# Minibinder mutations at a methionine among acidic residues

A methionine sits on a target helix in this site, a rare nonpolar side chain among glutamates and aspartates. The target was a predicted DNA-binding protein with a PD1-like DNA-binding motif, from Halarsenatibacteraceae. Nothing was tested at the bench: all structures and effects on binding are model predictions.

Target sequence: MEYTQVERGRIYALRLEEGDELPETIEELAKMENISSALVLFLGGAEKGSQVVAGPESIEDSKIEPEVKKLPEISEAAGFGTIFPDEDDEPVLHLHAAFGHGEETITGCTRRGVPIWLTGEVIIMELLNHSASRQPDEESGFDLLNIH

Starting binder: GELTIRVTLKIGDKEYVFEVTADSPKELGRMAYAYIRFIVKKYIYKRLKSNPEKREEFFQESSKLSPEEMLRIFLPDDPDANPTVTVEPLNKN

Computed backbone of the complex, before any changes:
């Protein structure tokens, strides 16, 4: 385990609308407001065809291959995530959500794109006074959170 | 210290005005670019409301394109899709 203390910065409340998408709209806001790190809470609607990364599809040669699922129907969603800077100091949102329609639920990462259906509500809490960032990890093939 | 610029983006008969504040010109430029990009994407999305197929294509491709490229590719026949950007420093002392 690695950890660091952080301080709370600015808090934003925003409404997402049709034309917005996860993670891009939130990352755009982070660039617009110069937010490098944050806690993000999300609830809202997700369009049919949204791409959800639902864990490993396969593990070969020490590489993890993600399974990507497309939402077959408009779905109700709730989730949370974190923003940390990448190696180029760009804010990157890693948000996981549960997507429900009828009796079906798909849970996973939104990094491949989730267009908003109708509306979404987001709270962003900026995190200050830390050196955490996402760094490439050759063994896993993922960008992992690095503290220090 | 802190620097502030006012940015005016005109697209057709619409005008969007915003201000960004940062400690360096490089940060100001990055913040302003992100704002312009966001506004242009919203503009294009609204202009494509009667063309769901193009809206879907726009979602898939826009992250790879500059604001000017987005307008040229997705609104090629729109005479109002010819933006101008004006930047005004507010910290001149």

The 93-residue binder met the target mainly through its first helix, with help from the second. Each design was compared with the parent sequence, the best so far.

## Design 1: Met31 to Phe, Lys41 to Arg

Binder Met31 lay against target Met32, Glu33 and Asn34, while Lys41 formed salt bridges with target Glu24 and Glu28. The design ranked far lower. No reliable complex emerged. Arginine retained the charge, so the rigid phenyl ring was a plausible but unisolated cause.

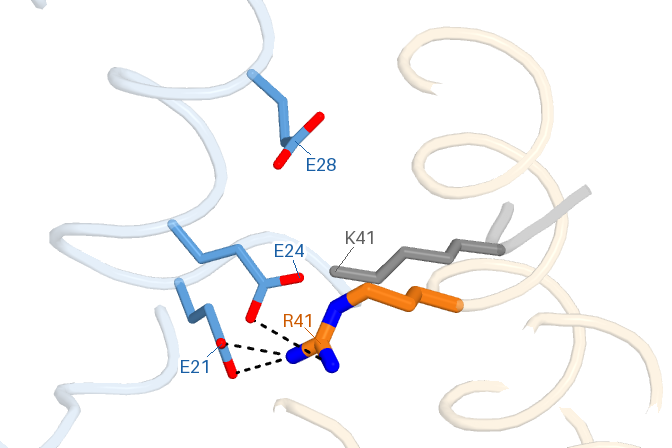
Lys41 to Arg near target Glu21, Glu24 and Glu28, with the old side chain gray, the new one orange and target residues blue. The close-ups each come from a single predicted structure, whose polar contacts are dashed; the text follows the consensus of the predictions, so the two can differ.

## Design 2: Arg30 to Tyr, Phe38 to Met, Lys41 to Asn

Binder Arg30 hydrogen-bonded to target Asn34, Phe38 covered target Met32, and Lys41 paired with the target's glutamates. Together the mutations ranked far lower. The binder's placement became uncertain, perhaps because two positive charges were removed opposite an acidic surface.

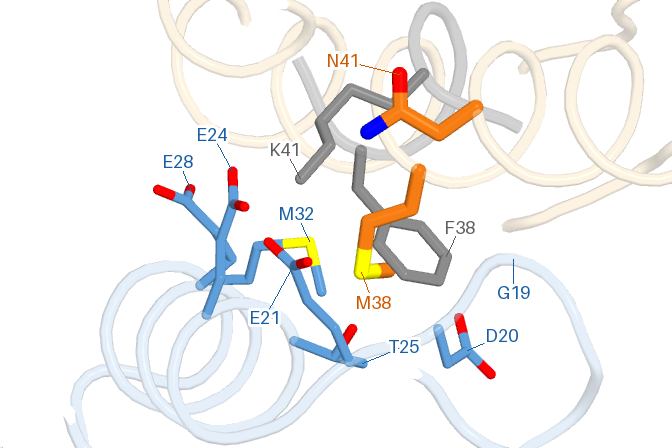
Phe38 to Met and Lys41 to Asn, with target Asp20, Glu24, Glu28 and Met32.

## Design 3: Glu27 to Trp, Arg30 to Glu, Lys41 to Glu

Binder Glu27 and Arg30 both hydrogen-bonded to target Asn34, and Lys41 bridged to target Glu24 and Glu28. This combination ranked far below the parent. It had no dependable docking. The charge reversals probably introduced repulsion, though the tryptophan may have contributed.

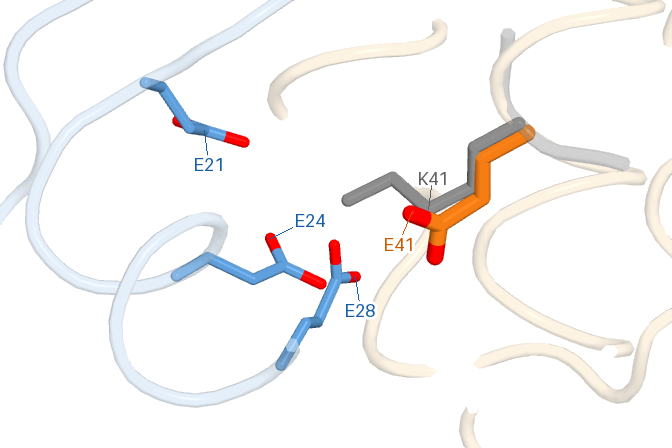
Lys41 to Glu, laid onto the earlier pose, with target Glu21, Glu24 and Glu28.

## Design 4: Glu27 to His, Met31 to Arg, Tyr45 to Ile

Binder Glu27 and Met31 met the target around Asn34, while Tyr45 rested on the target loop at Glu18 and Gly19. The ranking fell steeply. The model could not settle on a complex, possibly because both ends of the contact helix were disturbed.

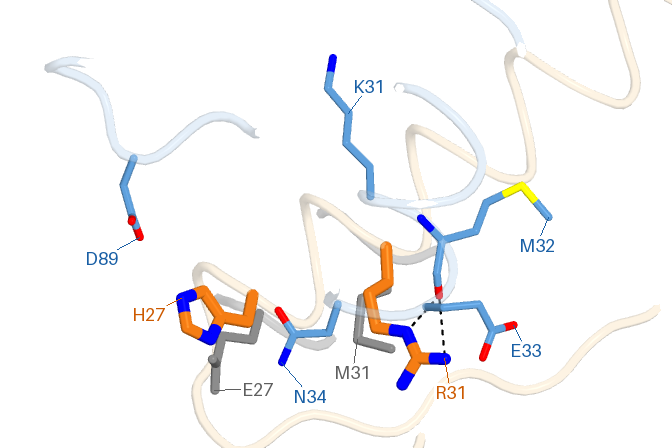
Met31 to Arg and Glu27 to His, with target Met32, Glu33 and Asn34.

## Design 5: Ala34 to Ile

Binder Ala34 nestled against target Lys31 and Met32. This single mutation ranked far lower. No trustworthy pose remained, suggesting that the helices approached too closely here for a larger, branched side chain.

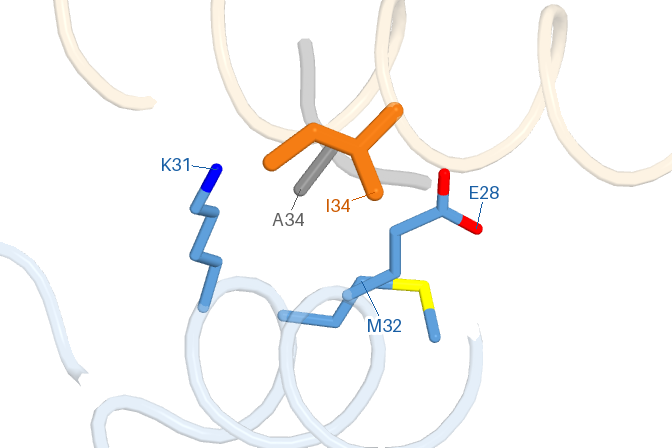
Ala34 to Ile beside target Glu28, Lys31 and Met32.

## Design 6: Phe38 to Tyr

Binder Phe38 leaned on target Met32. With tyrosine there, the design ranked far higher and became the parent sequence.

Tyr38 kept the Met32 contact, also touched target Asp20 and Glu28, and hydrogen-bonded to Asp20. Binder Lys42 gained a hydrogen bond to the target's Glu18 backbone and contact with Gly19. Tyrosine probably suited this boundary because its ring could cover the methionine while its hydroxyl reached the acidic loop.

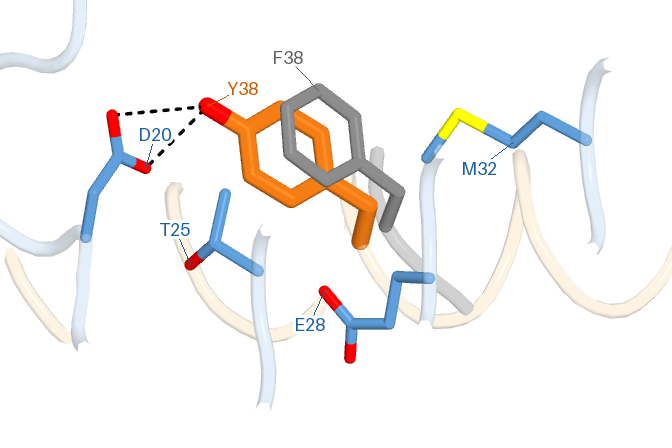
Phe38 to Tyr among target Asp20, Thr25, Glu28 and Met32.

## Design 7: Lys41 to His, Phe59 to His, Ser63 to Lys

Binder Lys41 now paired with target Glu21 and Glu24. On the second helix, Phe59 lay over target Gly19, Glu21 and Pro115, and Ser63 grazed target Glu24. The design ranked lower.

His41 only brushed the target. His59 kept Gly19 and Pro115 and hydrogen-bonded to Glu21, while Lys63 reached target Glu24 and the Arg112 backbone. These gains may not have repaid the lost salt bridges.

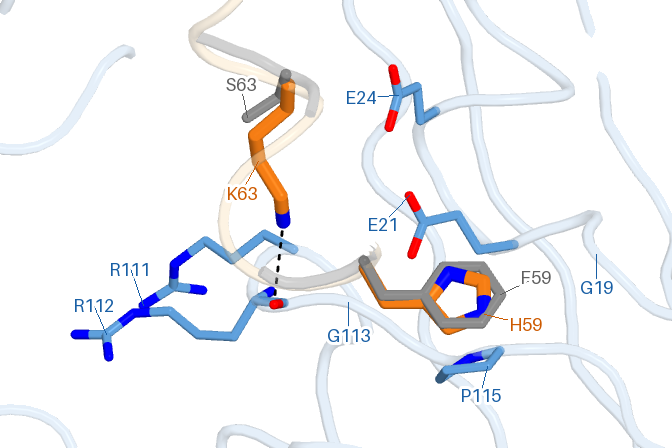
Phe59 to His and Ser63 to Lys, with target Glu21, Glu24, Arg112 and Pro115.

## Design 8: Phe59 to Tyr

Binder Phe59 covered target Gly19, Glu21 and Pro115. Adding a hydroxyl lowered the ranking. Tyr59 retained Glu21 and Pro115 but left Gly19 and made no hydrogen bond to the target, so in this setting the hydroxyl seemed to displace the ring without compensation.

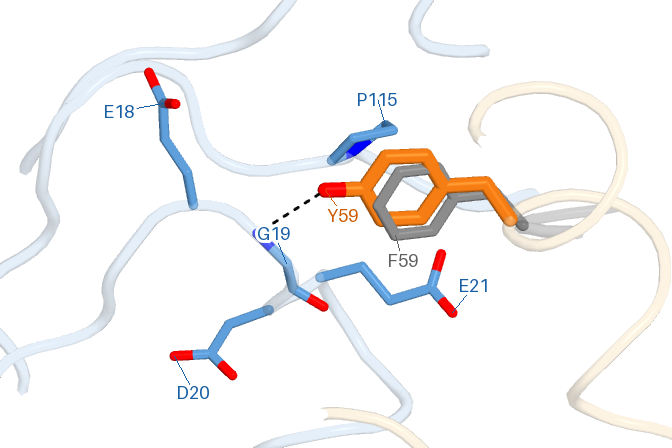
Phe59 to Tyr, with target Gly19, Glu21 and Pro115.

## Design 9: Arg30 to Gln, Lys41 to Arg, Phe59 to His

Binder Arg30 had no lasting target contact in this parent, Lys41 paired with target Glu21 and Glu24, and Phe59 covered the loop and Pro115 of the target. The trio ranked lower.

Gln30 stayed unengaged. Arg41 shifted to target Glu28 and hydrogen-bonded to Thr25 and the Gly19 backbone, while His59 lost Glu21. The smaller, more polar ring may have cost packing, but no mutation was isolated.

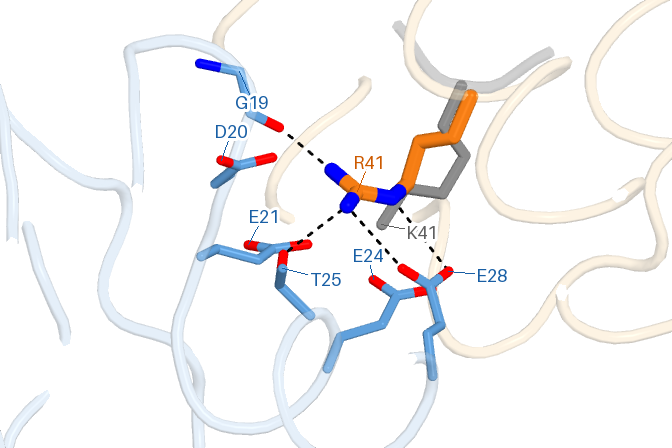
Lys41 to Arg, with target Gly19, Glu21, Glu24, Thr25 and Glu28.

## Design 10: Tyr45 to Glu, Phe59 to Met, Ser62 to Gly

Binder Tyr45 and Phe59 both rested on the target loop around Gly19, and Ser62 skimmed target Glu21 and Glu24. The result ranked far lower. Its docking was unresolved. Removing both rings and adding an acid near target Glu18 were likely liabilities, and glycine may have loosened the binder's helix.

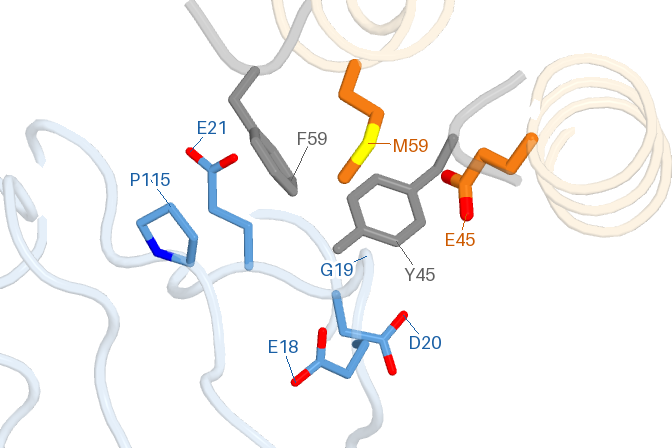
Phe59 to Met and Tyr45 to Glu, with target Glu18, Gly19, Glu21 and Pro115.

## Design 11: Tyr45 to Phe, Leu48 to Ile, Phe59 to Tyr

Binder Tyr45 touched target Glu18 and Gly19, Leu48 had no persistent target contact, and Phe59 touched target Gly19, Glu21 and Pro115. Ranking higher, this design became the parent sequence.

Phe45 preserved its contacts and Ile48 remained uninvolved. Tyr59 now hydrogen-bonded to the target's Gly19 backbone while covering Gly19 and Pro115. Binder Arg55 gained a salt bridge to target Glu47, although the Tyr35 hydrogen bond to target Glu33 and the Lys41 bridge to target Glu21 disappeared. Since Tyr59 alone had ranked lower, the accompanying mutations may have let it sit differently.

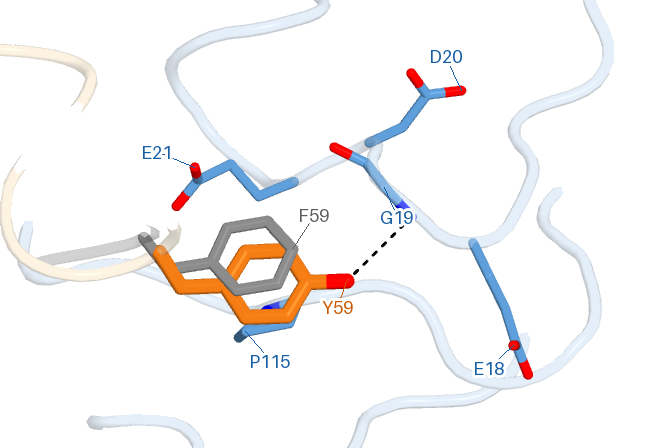
Phe59 to Tyr, with target Glu18, Gly19, Glu21 and Pro115.

## Design 12: Ser62 to Asp

Binder Ser62 made only glancing contact with target Glu21. The ranking was essentially unchanged, and the parent was kept. Asp62 did not engage the target, which probably explained why its negative charge was tolerated.

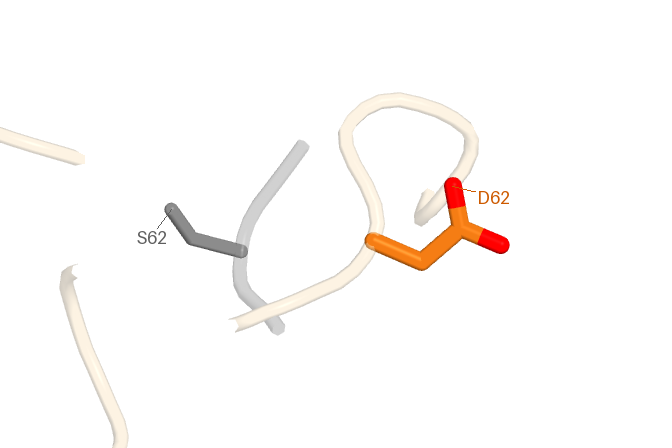
Ser62 to Asp, with the old binder laid onto the new pose and no target residue near enough to draw.

## Design 13: Arg30 to Gln, Ser63 to Leu

Binder Arg30 by now hydrogen-bonded to the backbone of target Asp89, and Ser63 brushed target Glu24. The pair ranked lower. Gln30 lost its hold, Leu63 pressed against Glu24, and binder Tyr35 regained its bond to target Glu33. Glutamine may have been too short, or leucine poorly matched to an acid.

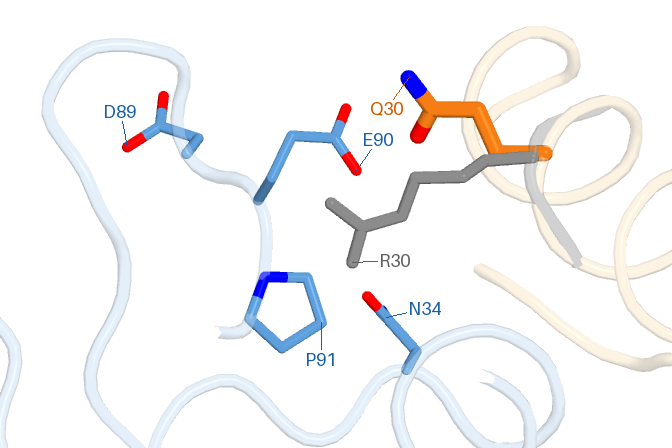
Arg30 to Gln near target Asn34, Asp89, Glu90 and Pro91.

## Design 14: Tyr35 to Asn, Phe74 to Leu

Binder Tyr35 lay against target Met32, whereas Phe74, on the third helix, had no regular target contact. These mutations ranked higher and were carried forward.

Asn35 still touched Met32, Leu74 stayed off the interface, and binder Arg30 gained contact with target Lys31. Position 35 evidently did not need a ring, but the contacts did not clearly explain the improvement.

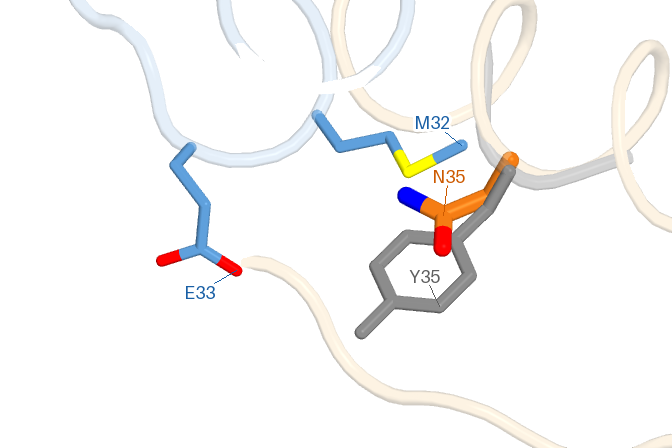
Tyr35 to Asn beside target Met32 and Glu33.

## Design 15: Phe58 to Asn, Tyr59 to Val

Binder Phe58 just reached target Gly19, while Tyr59 bonded to that glycine's backbone and covered target Pro115. The design ranked far below its parent.

Neither replacement held the target. Binder Arg55 lost its bridges to target Glu18 and Glu47, and Arg30 left target Lys31, although Lys49 picked up target Glu18. Losing both rings probably unseated the second helix.

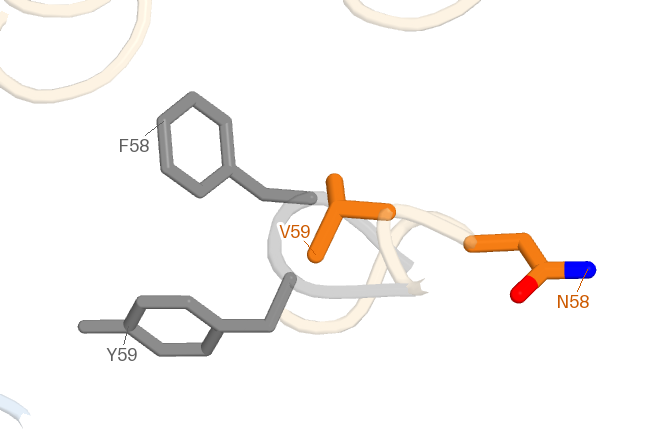
Tyr59 to Val and Phe58 to Asn, with the old binder laid onto the new pose and no target residue near enough to draw.

## Design 16: Arg37 to Leu

Binder Arg37 formed salt bridges with target Glu24 and Glu28. The ranking hardly moved, so the parent stayed. Leu37 merely grazed Glu28, and binder Arg30 lost contact with target Lys31. Binder Lys41 served the same glutamates, perhaps making the arginine redundant.

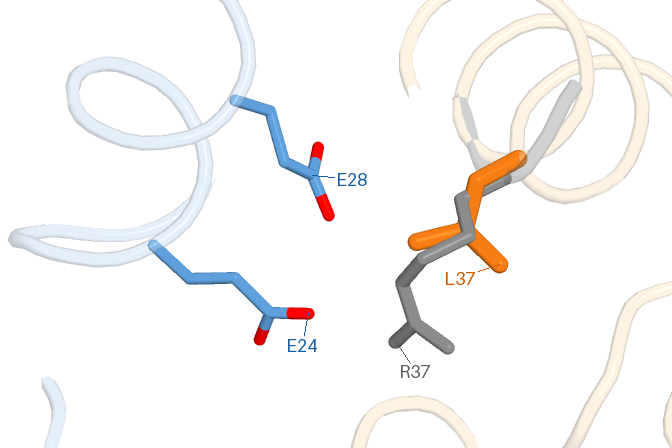
Arg37 to Leu opposite target Glu24 and Glu28.

## The resulting binder

Design 14 was the best overall, ranking far higher than the start with a confidently predicted interface. It carried Tyr35 to Asn, Phe38 to Tyr, Tyr45 to Phe, Leu48 to Ile, Phe59 to Tyr and Phe74 to Leu.

Final sequence: GELTIRVTLKIGDKEYVFEVTADSPKELGRMAYANIRYIVKKYIFKRIKSNPEKREEFYQESSKLSPEEMLRILLPDDPDANPTVTVEPLNKN

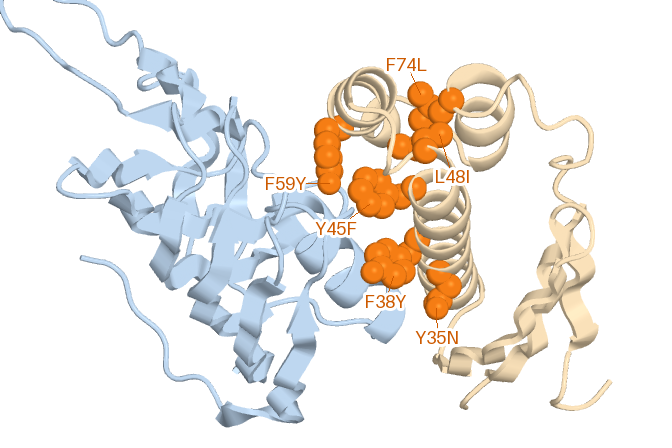
The final complex, with the target pale blue, the binder pale orange and side chains differing from the start as orange spheres.

## What the predictions favored

Around target Met32, the predictions favored a small side chain at binder position 34 and, most clearly, tyrosine at 38 to reach target Asp20. Binder Met31 was replaced only in combinations, which ranked far lower. The target's Gly19 loop suited aromatic rings at binder positions 45 and 59, with Tyr59 favored only alongside Phe45 and Ile48.

Binder Lys41, Lys42 and Arg55 supplied positive charge to the target's glutamates, and Arg30 reached the target's Asp89 backbone. Every design replacing Lys41 ranked lower, though each carried other mutations, while positions 37 and 62 tolerated the substitutions tried. The predictions argued against bulk at 34, acids facing the target's glutamates, and stripping the rings from its loop.